# Nanobody mutations against a bacterial divalent cation tolerance protein

Target, divalent cation tolerance protein: MNYIVIYITTPSLEKGQEIADILVKEKLAACVNVIPNISSTYFWQGNIEKDDESLLIIKTRKDKFENLEKRVKEVHPYSVPEIIALPIIAGSNDYLKWIDESLDRD

Starting nanobody (each chain numbered sequentially): EVQLVESGGGLVQPGGSLRLSCAASGYTLSDVRHGWYRQAPGKGREFVAAIKVSGSTKYADSVKGRFTISRDNSKNTVYLQMNSLRAEDTAVYYCAAKEVGSPPKQYWGQGTQVTVSS

Computed backbone of the complex, before any changes:
């Protein structure tokens, strides 16, 4: 079964919540957790940079990824948003069934 | 397209004040980090001040206590209030906007001249 977790970073909690609402409302995700404050560390132009961001943890099916990515690129404030997917190699059957029911609802 | 347009520069006496404005378009101001940089003739561009998405601020030691960065999201404008100006503050001042993401992306304005002299 092709269930995935998607990580997306956003510049703020408010933007993260806005994107989460869109993804669930449009049946692109079953559930989105928003971690309101993460520390992002990266190397840029000769320096170690640190910034505060928010993190979306998205549960969905693999077949939703293309449409989800398209929709996020329409609403995400970054020119190149971080959108990465990881396979769910195992999950409880009741939870995985709930993912399907959420995505396939009328 | 992202555009940054600085204004408010000019000639001022030592000890005077100026307020620089950076009008932004092509993005939502509250979604990115902003900064001011300056470049004196024959020198590299140096950091002056930044305001993060969260609203927290950072300043170069040389301007701390004299300069204040702020933003007005309703006007899509970033400001630099410069008080107690000194001759060594003479430079072209640049507004910058930075997307914190992968990869980071930074945009620059064209600059505004600030000259501090008697």
């Amino acid at each position: 079964m092709n269930y995935i977790v998607i990580y997306i970073t956003t510049p703020s909690l408010e933007k993260g919540q806005e994107i989460a609402d869109i993804l669930v409302k449009e049946k692109l995700a079953a559930c989105v957790n928003v971690i309101p404050n993460i520390s992002s560390t990266y190397f840029w132009q000769g320096n170690i940079e640190k910034d505060d961001e928010s993190l979306l943890i998205i549960k969905t099916r693999k077949d939703k990824f293309e449409n989800l990515e398209k929709r996020v690129k329409e609403v995400h404030p970054y020119s190149v948003p971080e959108i990465i997917a990881l396979p769910i190699i195992a999950g409880s059957n009741d939870y995985l069934k709930w993912i399907d029911e959420s995505l396939d609802r009328d | 397209e992202v555009q940054l347009v600085e204004s408010g520069g000019g000639l001022v006496q030592p000890g005077g004040s100026l307020r620089l404005s950076c009008a932004a378009s092509g993005y939502t101001l509250s979604d990115v980090r902003h900064g001011w940089y300056r470049q004196a003739p024959g020198k590299g561009r140096e950091f002056v001040a930044a305001i993060k998405v969260s609203g927290s601020t950072k300043y170069a030691d040389s301007v701390k206590g004299r300069f204040t960065i702020s933003r007005d999201n309703s006007k899509n404008t970033v400001y630099l209030q410069m008080n107690s100006l000194r001759a060594e503050d003479t430079a072209v001042y640049y507004c910058a906007a930075k997307e914190v993401g992968s990869p980071p992306k930074q945009y620059w304005g064209q600059g505004t001249q600030v000259t501090v002299s008697s």

All structures and binding outcomes here come from computation, not measurement.

## CDR1 and the middle of CDR3

The nanobody mutant D31H/G101F is inferior by the score to the starting design, which remains the incumbent. Neither has a dependable modelled pose, so contacts cannot explain the difference.

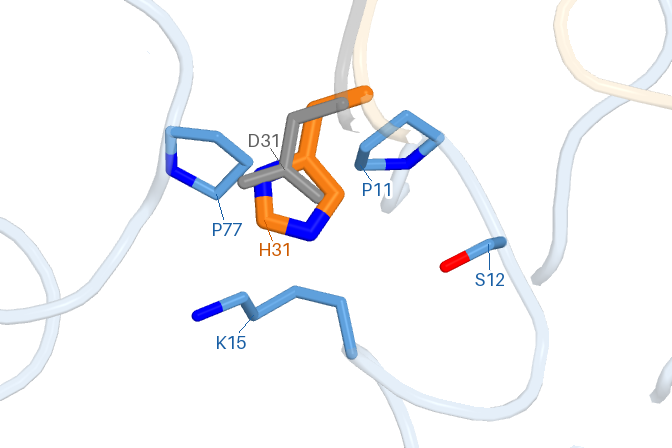
D31H near target Pro11, Lys15 and Pro77, with the old side chain gray, the new one orange and target residues blue. In every panel, a dashed line is a polar contact in that particular model; the description keeps to bonds found in a majority of the models.

R33N with P103L is predicted to boost binding. A defined pose emerges, in which binder Asn33 hydrogen-bonds to target Asp51 and binder Leu103 rests against target Val80. A short amide suits a nearby carboxylate, and leucine suits a nonpolar neighbor, though either mutation could account for the gain. This mutant becomes the incumbent.

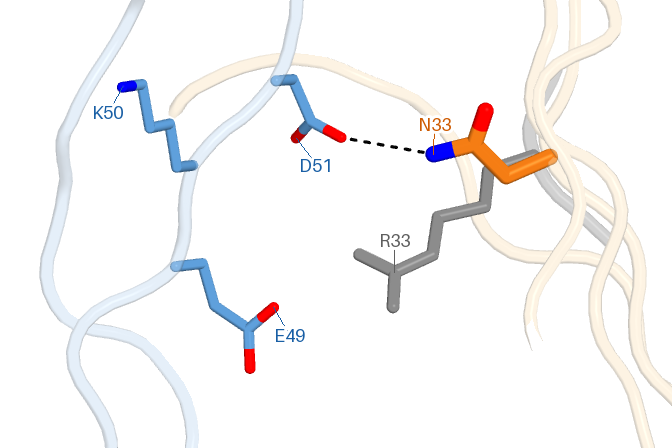
R33N beside target Glu49, Lys50 and Asp51.

## CDR3 along target Tyr42 and Trp44

Together, G101H, S102N and P104S are expected to hurt badly. In the incumbent, binder Gly101 and Ser102 graze target Tyr42, while binder Pro104 lies against target Tyr42 and Trp44 and forms a backbone hydrogen bond to the latter. The mutant has no reliable pose, perhaps because replacing glycine and proline reshapes the loop.

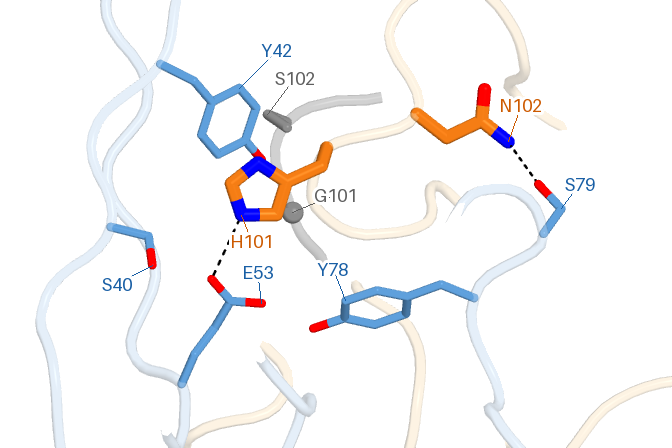
G101H and S102N near target Tyr42, Glu53 and Tyr78.

The score rates K98R/K105L far inferior. Binder Lys98 hydrogen-bonds to target Tyr42 and lies along target Trp44, and binder Lys105 contacts target Ser79. After mutation, the nanobody cannot be placed with confidence. Arginine keeps the charge but has a broader tip, and leucine is branched and uncharged, so either may fit poorly.

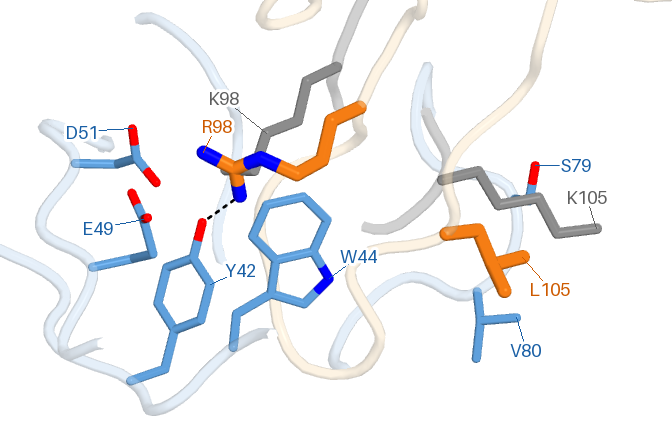
K98R and K105L with target Tyr42, Trp44 and Ser79.

D31S plus S102K is predicted to diminish binding. Binder Ser31 still touches target Pro77 but lacks the aspartate's contact with target Pro11 and salt bridge to target Lys15. Binder Lys102 packs against target Tyr42, hydrogen-bonds to Ser40 and forms salt bridges with Glu53 and Glu82, while binder Pro104 loses Tyr42. The new interactions apparently fail to offset the losses.

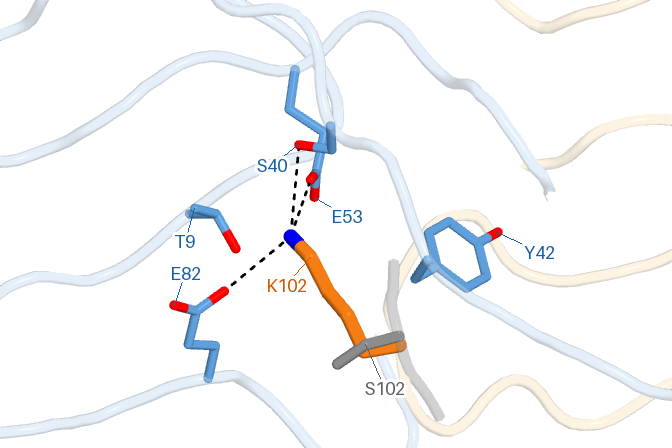
S102K among target Ser40, Tyr42, Glu53 and Glu82.

A large drop in binding is predicted for V100A/L103Y/P104V. The model no longer settles on a pose. Alanine offers less surface than binder Val100, which lies against target Asp51, Glu53 and Tyr78. The other mutations alter the binder residues facing target Val80 and Trp44, so the cause is unresolved.

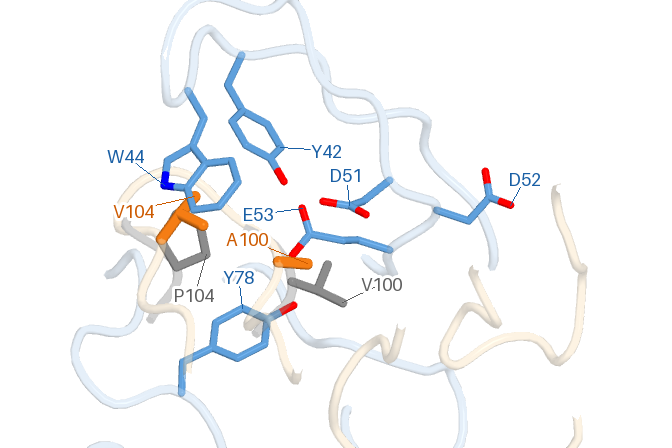
V100A and P104V with target Tyr42, Trp44, Glu53 and Tyr78.

Mutant S102Y/L103Y is far inferior by the score. Two large rings replace a serine that skims target Tyr42 and a leucine that meets target Val80, and the pose becomes uncertain. Crowding is a plausible cause, though neither tyrosine is tested alone.

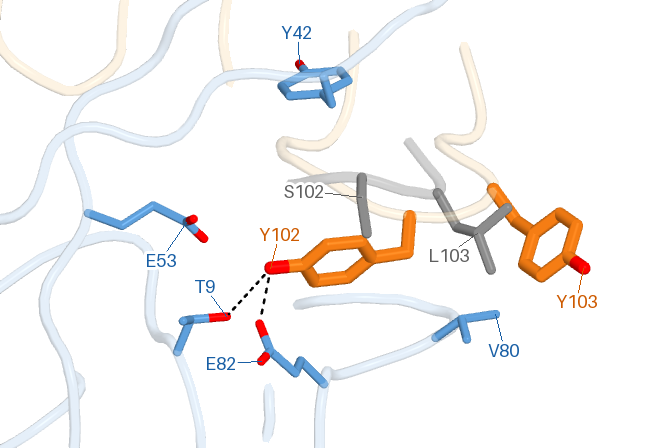
S102Y and L103Y near target Tyr42, Val80 and Glu82.

## CDR2, CDR3 and the target's acidic stretch

Combining K52D with G101F is expected to hurt severely. Binder Lys52 donates a hydrogen bond to the backbone of target Lys50, which aspartate cannot do, and a negative charge may be repelled by the acidic residues there. Phenylalanine also adds bulk where binder Gly101 brushes target Tyr42, Asp51, Glu53 and Tyr78. No convincing pose remains.

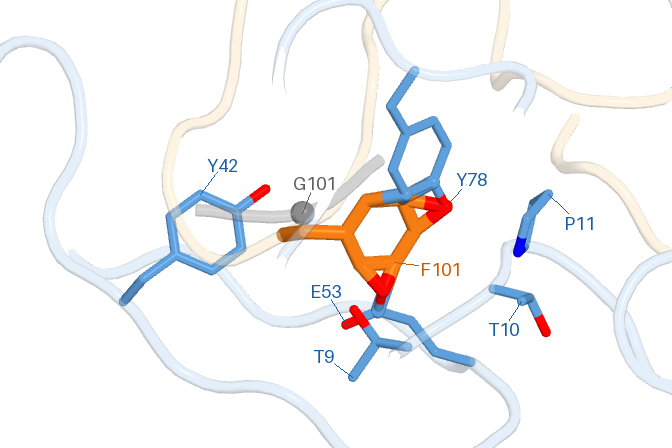
G101F among target Pro11, Tyr42, Glu53 and Tyr78.

By the score, S54R/P104A is superior. Binder Ser54 has no lasting target contact, whereas Arg54 hydrogen-bonds to the backbones of target Pro36 and Glu53 and to target Asn37 and Ser54, and lies against Asp52 and Glu53. Arginine's reach and multiple donors seem well suited to this polar patch. Binder Ala104 keeps the packing and backbone bond to target Trp44 but gives up Tyr42, against which binder Val100 now packs. Both mutations enter the incumbent, with their separate contributions unknown.

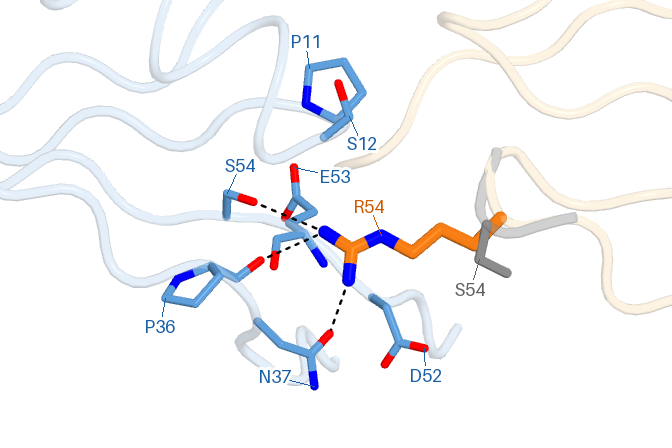
S54R with target Pro36, Asn37, Asp52, Glu53 and Ser54.

V53F and R54K are jointly predicted to diminish binding sharply. The mutant lacks a trustworthy pose. Lysine retains the charge of binder Arg54 but probably cannot span its hydrogen-bond network, and phenylalanine may be too large where binder Val53 meets target Pro11.

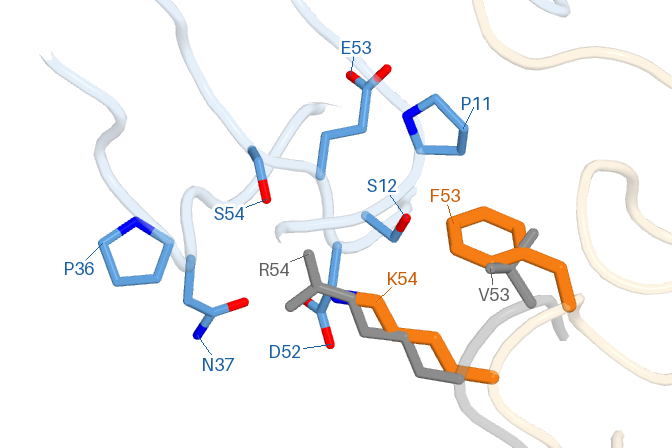
R54K and V53F near target Pro11, Pro36, Asn37 and Glu53.

N33Y/V53W is expected to hurt greatly. Aromatic rings replace binder Asn33, which hydrogen-bonds to target Asp51, and binder Val53, which contacts target Pro11. Placement again becomes unreliable, suggesting that at least one site has little spare room.

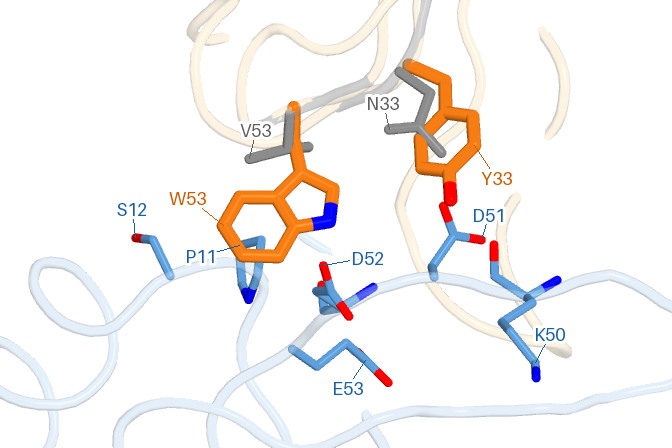
N33Y and V53W laid onto the earlier design's pose, near target Pro11 and Asp51.

## CDR3, CDR1 and the target's aromatic residues

The pair S102W/A104F scores as far inferior. Binder Ser102 lightly touches target Tyr42, Phe43 and Trp44, and binder Ala104 sits directly against Trp44. With both enlarged, no pose is well supported, so an aromatic target surface does not necessarily welcome more rings.

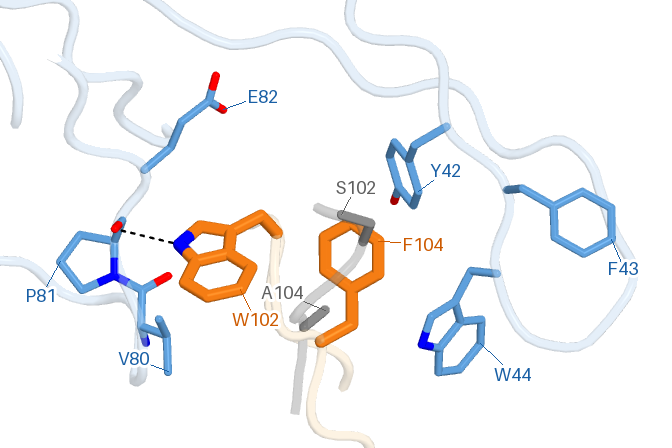
S102W and A104F beside target Tyr42, Phe43, Trp44 and Val80.

Predicted binding is greatly diminished by K98M/V100H. The mutant has no dependable placement. Methionine cannot reproduce the hydrogen bond from binder Lys98 to target Tyr42, and a flat, polar histidine may fit badly where binder Val100 nestles among target Tyr42, Asp51, Glu53 and Tyr78.

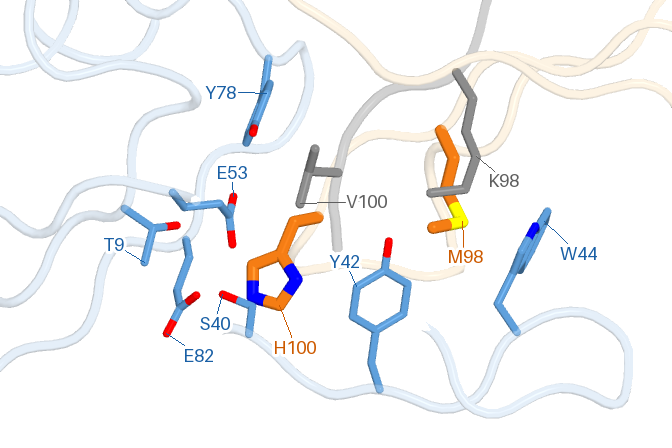
V100H and K98M with target Tyr42, Trp44, Glu53 and Tyr78.

S102M with Q106M is expected to hurt. Like the serine, binder Met102 only grazes target Tyr42, Phe43 and Trp44, and binder Met106 lies against Trp44 as the glutamine does. These unchanged contacts do not explain the decline.

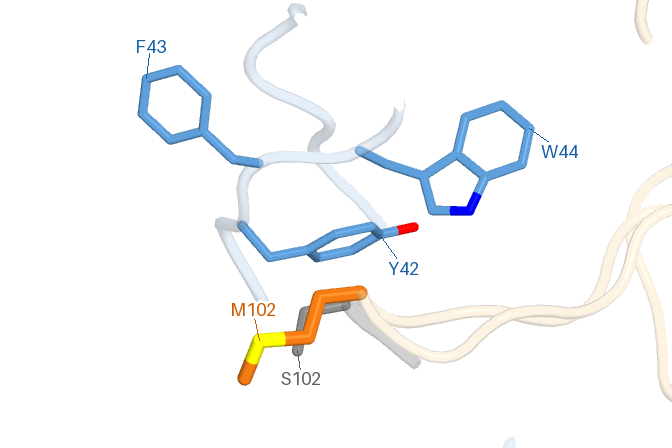
S102M beside target Tyr42, Phe43 and Trp44.

The triple mutant V32W/V100I/S102P is predicted to boost binding substantially. Binder Trp32 hydrogen-bonds to the backbone of target Pro77, where valine has no stable contact. Binder Ile100 keeps the partners of Val100 and also reaches target Pro11. Binder Pro102 packs against target Tyr42 and may stiffen the loop.

Elsewhere, binder Lys98 trades its hydrogen bond to target Tyr42 for a salt bridge with target Glu49. Binder Arg54 stops packing against target Glu53, and binder Tyr107 loses a hydrogen bond to target Ser79. No single mutation can be credited, and all three join the incumbent.

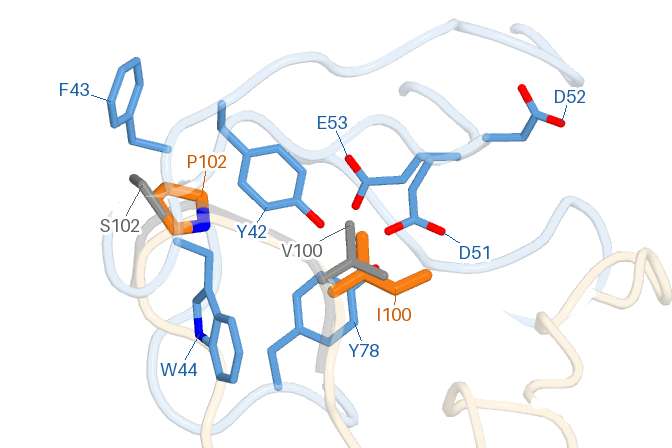
V100I and S102P with target Tyr42, Asp51, Glu53 and Tyr78.

E99Q/A104F is far inferior by the score. Binder Gln99 keeps the glutamate's hydrogen bonds to target Ser79 but no longer packs against it or target Tyr78. Binder Phe104 retains the backbone bond to target Trp44, yet now packs against Ser79 and Val80 instead. The Trp32 hydrogen bond, the Lys98 salt bridge and the Lys105 contact with target Ser79 also vanish from the binder, suggesting a wider shift in the interface.

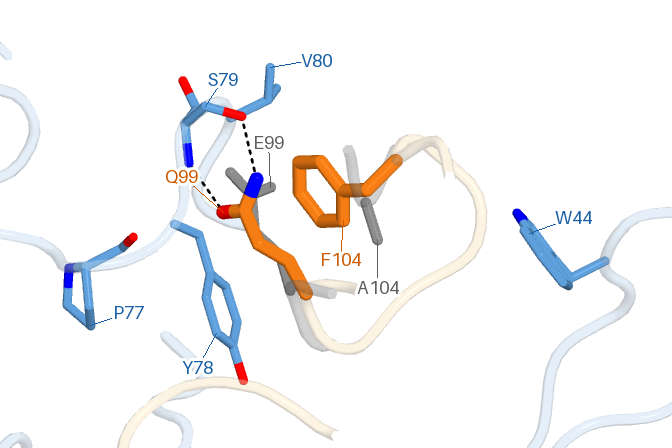
E99Q and A104F near target Trp44, Tyr78, Ser79 and Val80.

## The whole interface

The best design carries V32W, R33N, S54R, V100I, S102P, P103L and P104A. It is far superior to the start by the score, and its interface is predicted with confidence.

Final nanobody: EVQLVESGGGLVQPGGSLRLSCAASGYTLSDWNHGWYRQAPGKGREFVAAIKVRGSTKYADSVKGRFTISRDNSKNTVYLQMNSLRAEDTAVYYCAAKEIGPLAKQYWGQGTQVTVSS

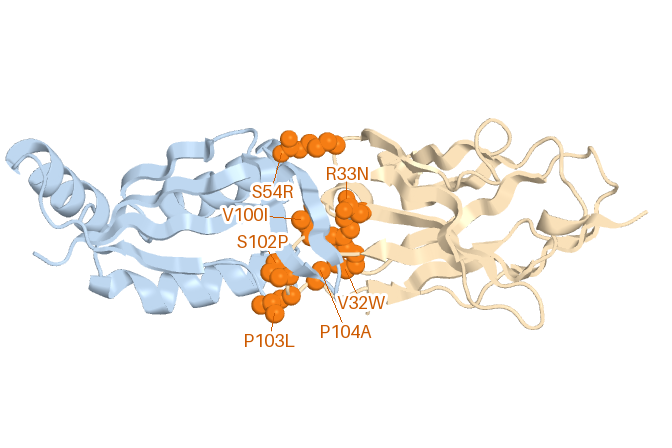
The final complex, with the target pale blue, the binder pale orange and side chains that differ from the start as orange spheres.

The predictions favor a CDR3 that fits closely along target Tyr42, Trp44 and Tyr78 through Val80. On the binder, this means branched aliphatic residues at 100 and 103 and compact Gly101, Pro102 and Ala104, with the backbones of 101 and 104 hydrogen-bonding to target Tyr42 and Trp44. Binder Lys98 and Gln106 also lie against Trp44, while binder Glu99 and Lys105 engage target Ser79.

The target's acidic stretch from Glu49 to Glu53 appears to prefer donors and positive charge, supplied by binder Asn33, Lys52, Arg54 and Lys98. Near target Pro11 and Pro77, the models favor a modest nonpolar side chain at binder 53, an indole donor at 32, and an aspartate at 31 to pair with target Lys15.

Because mutations are tested in groups, these preferences are inferences. The predictions argue against aromatic bulk at binder 33, 53 and 100 through 104, against negative charge at 52, and against assuming that lysine and arginine are interchangeable at 54 or 98.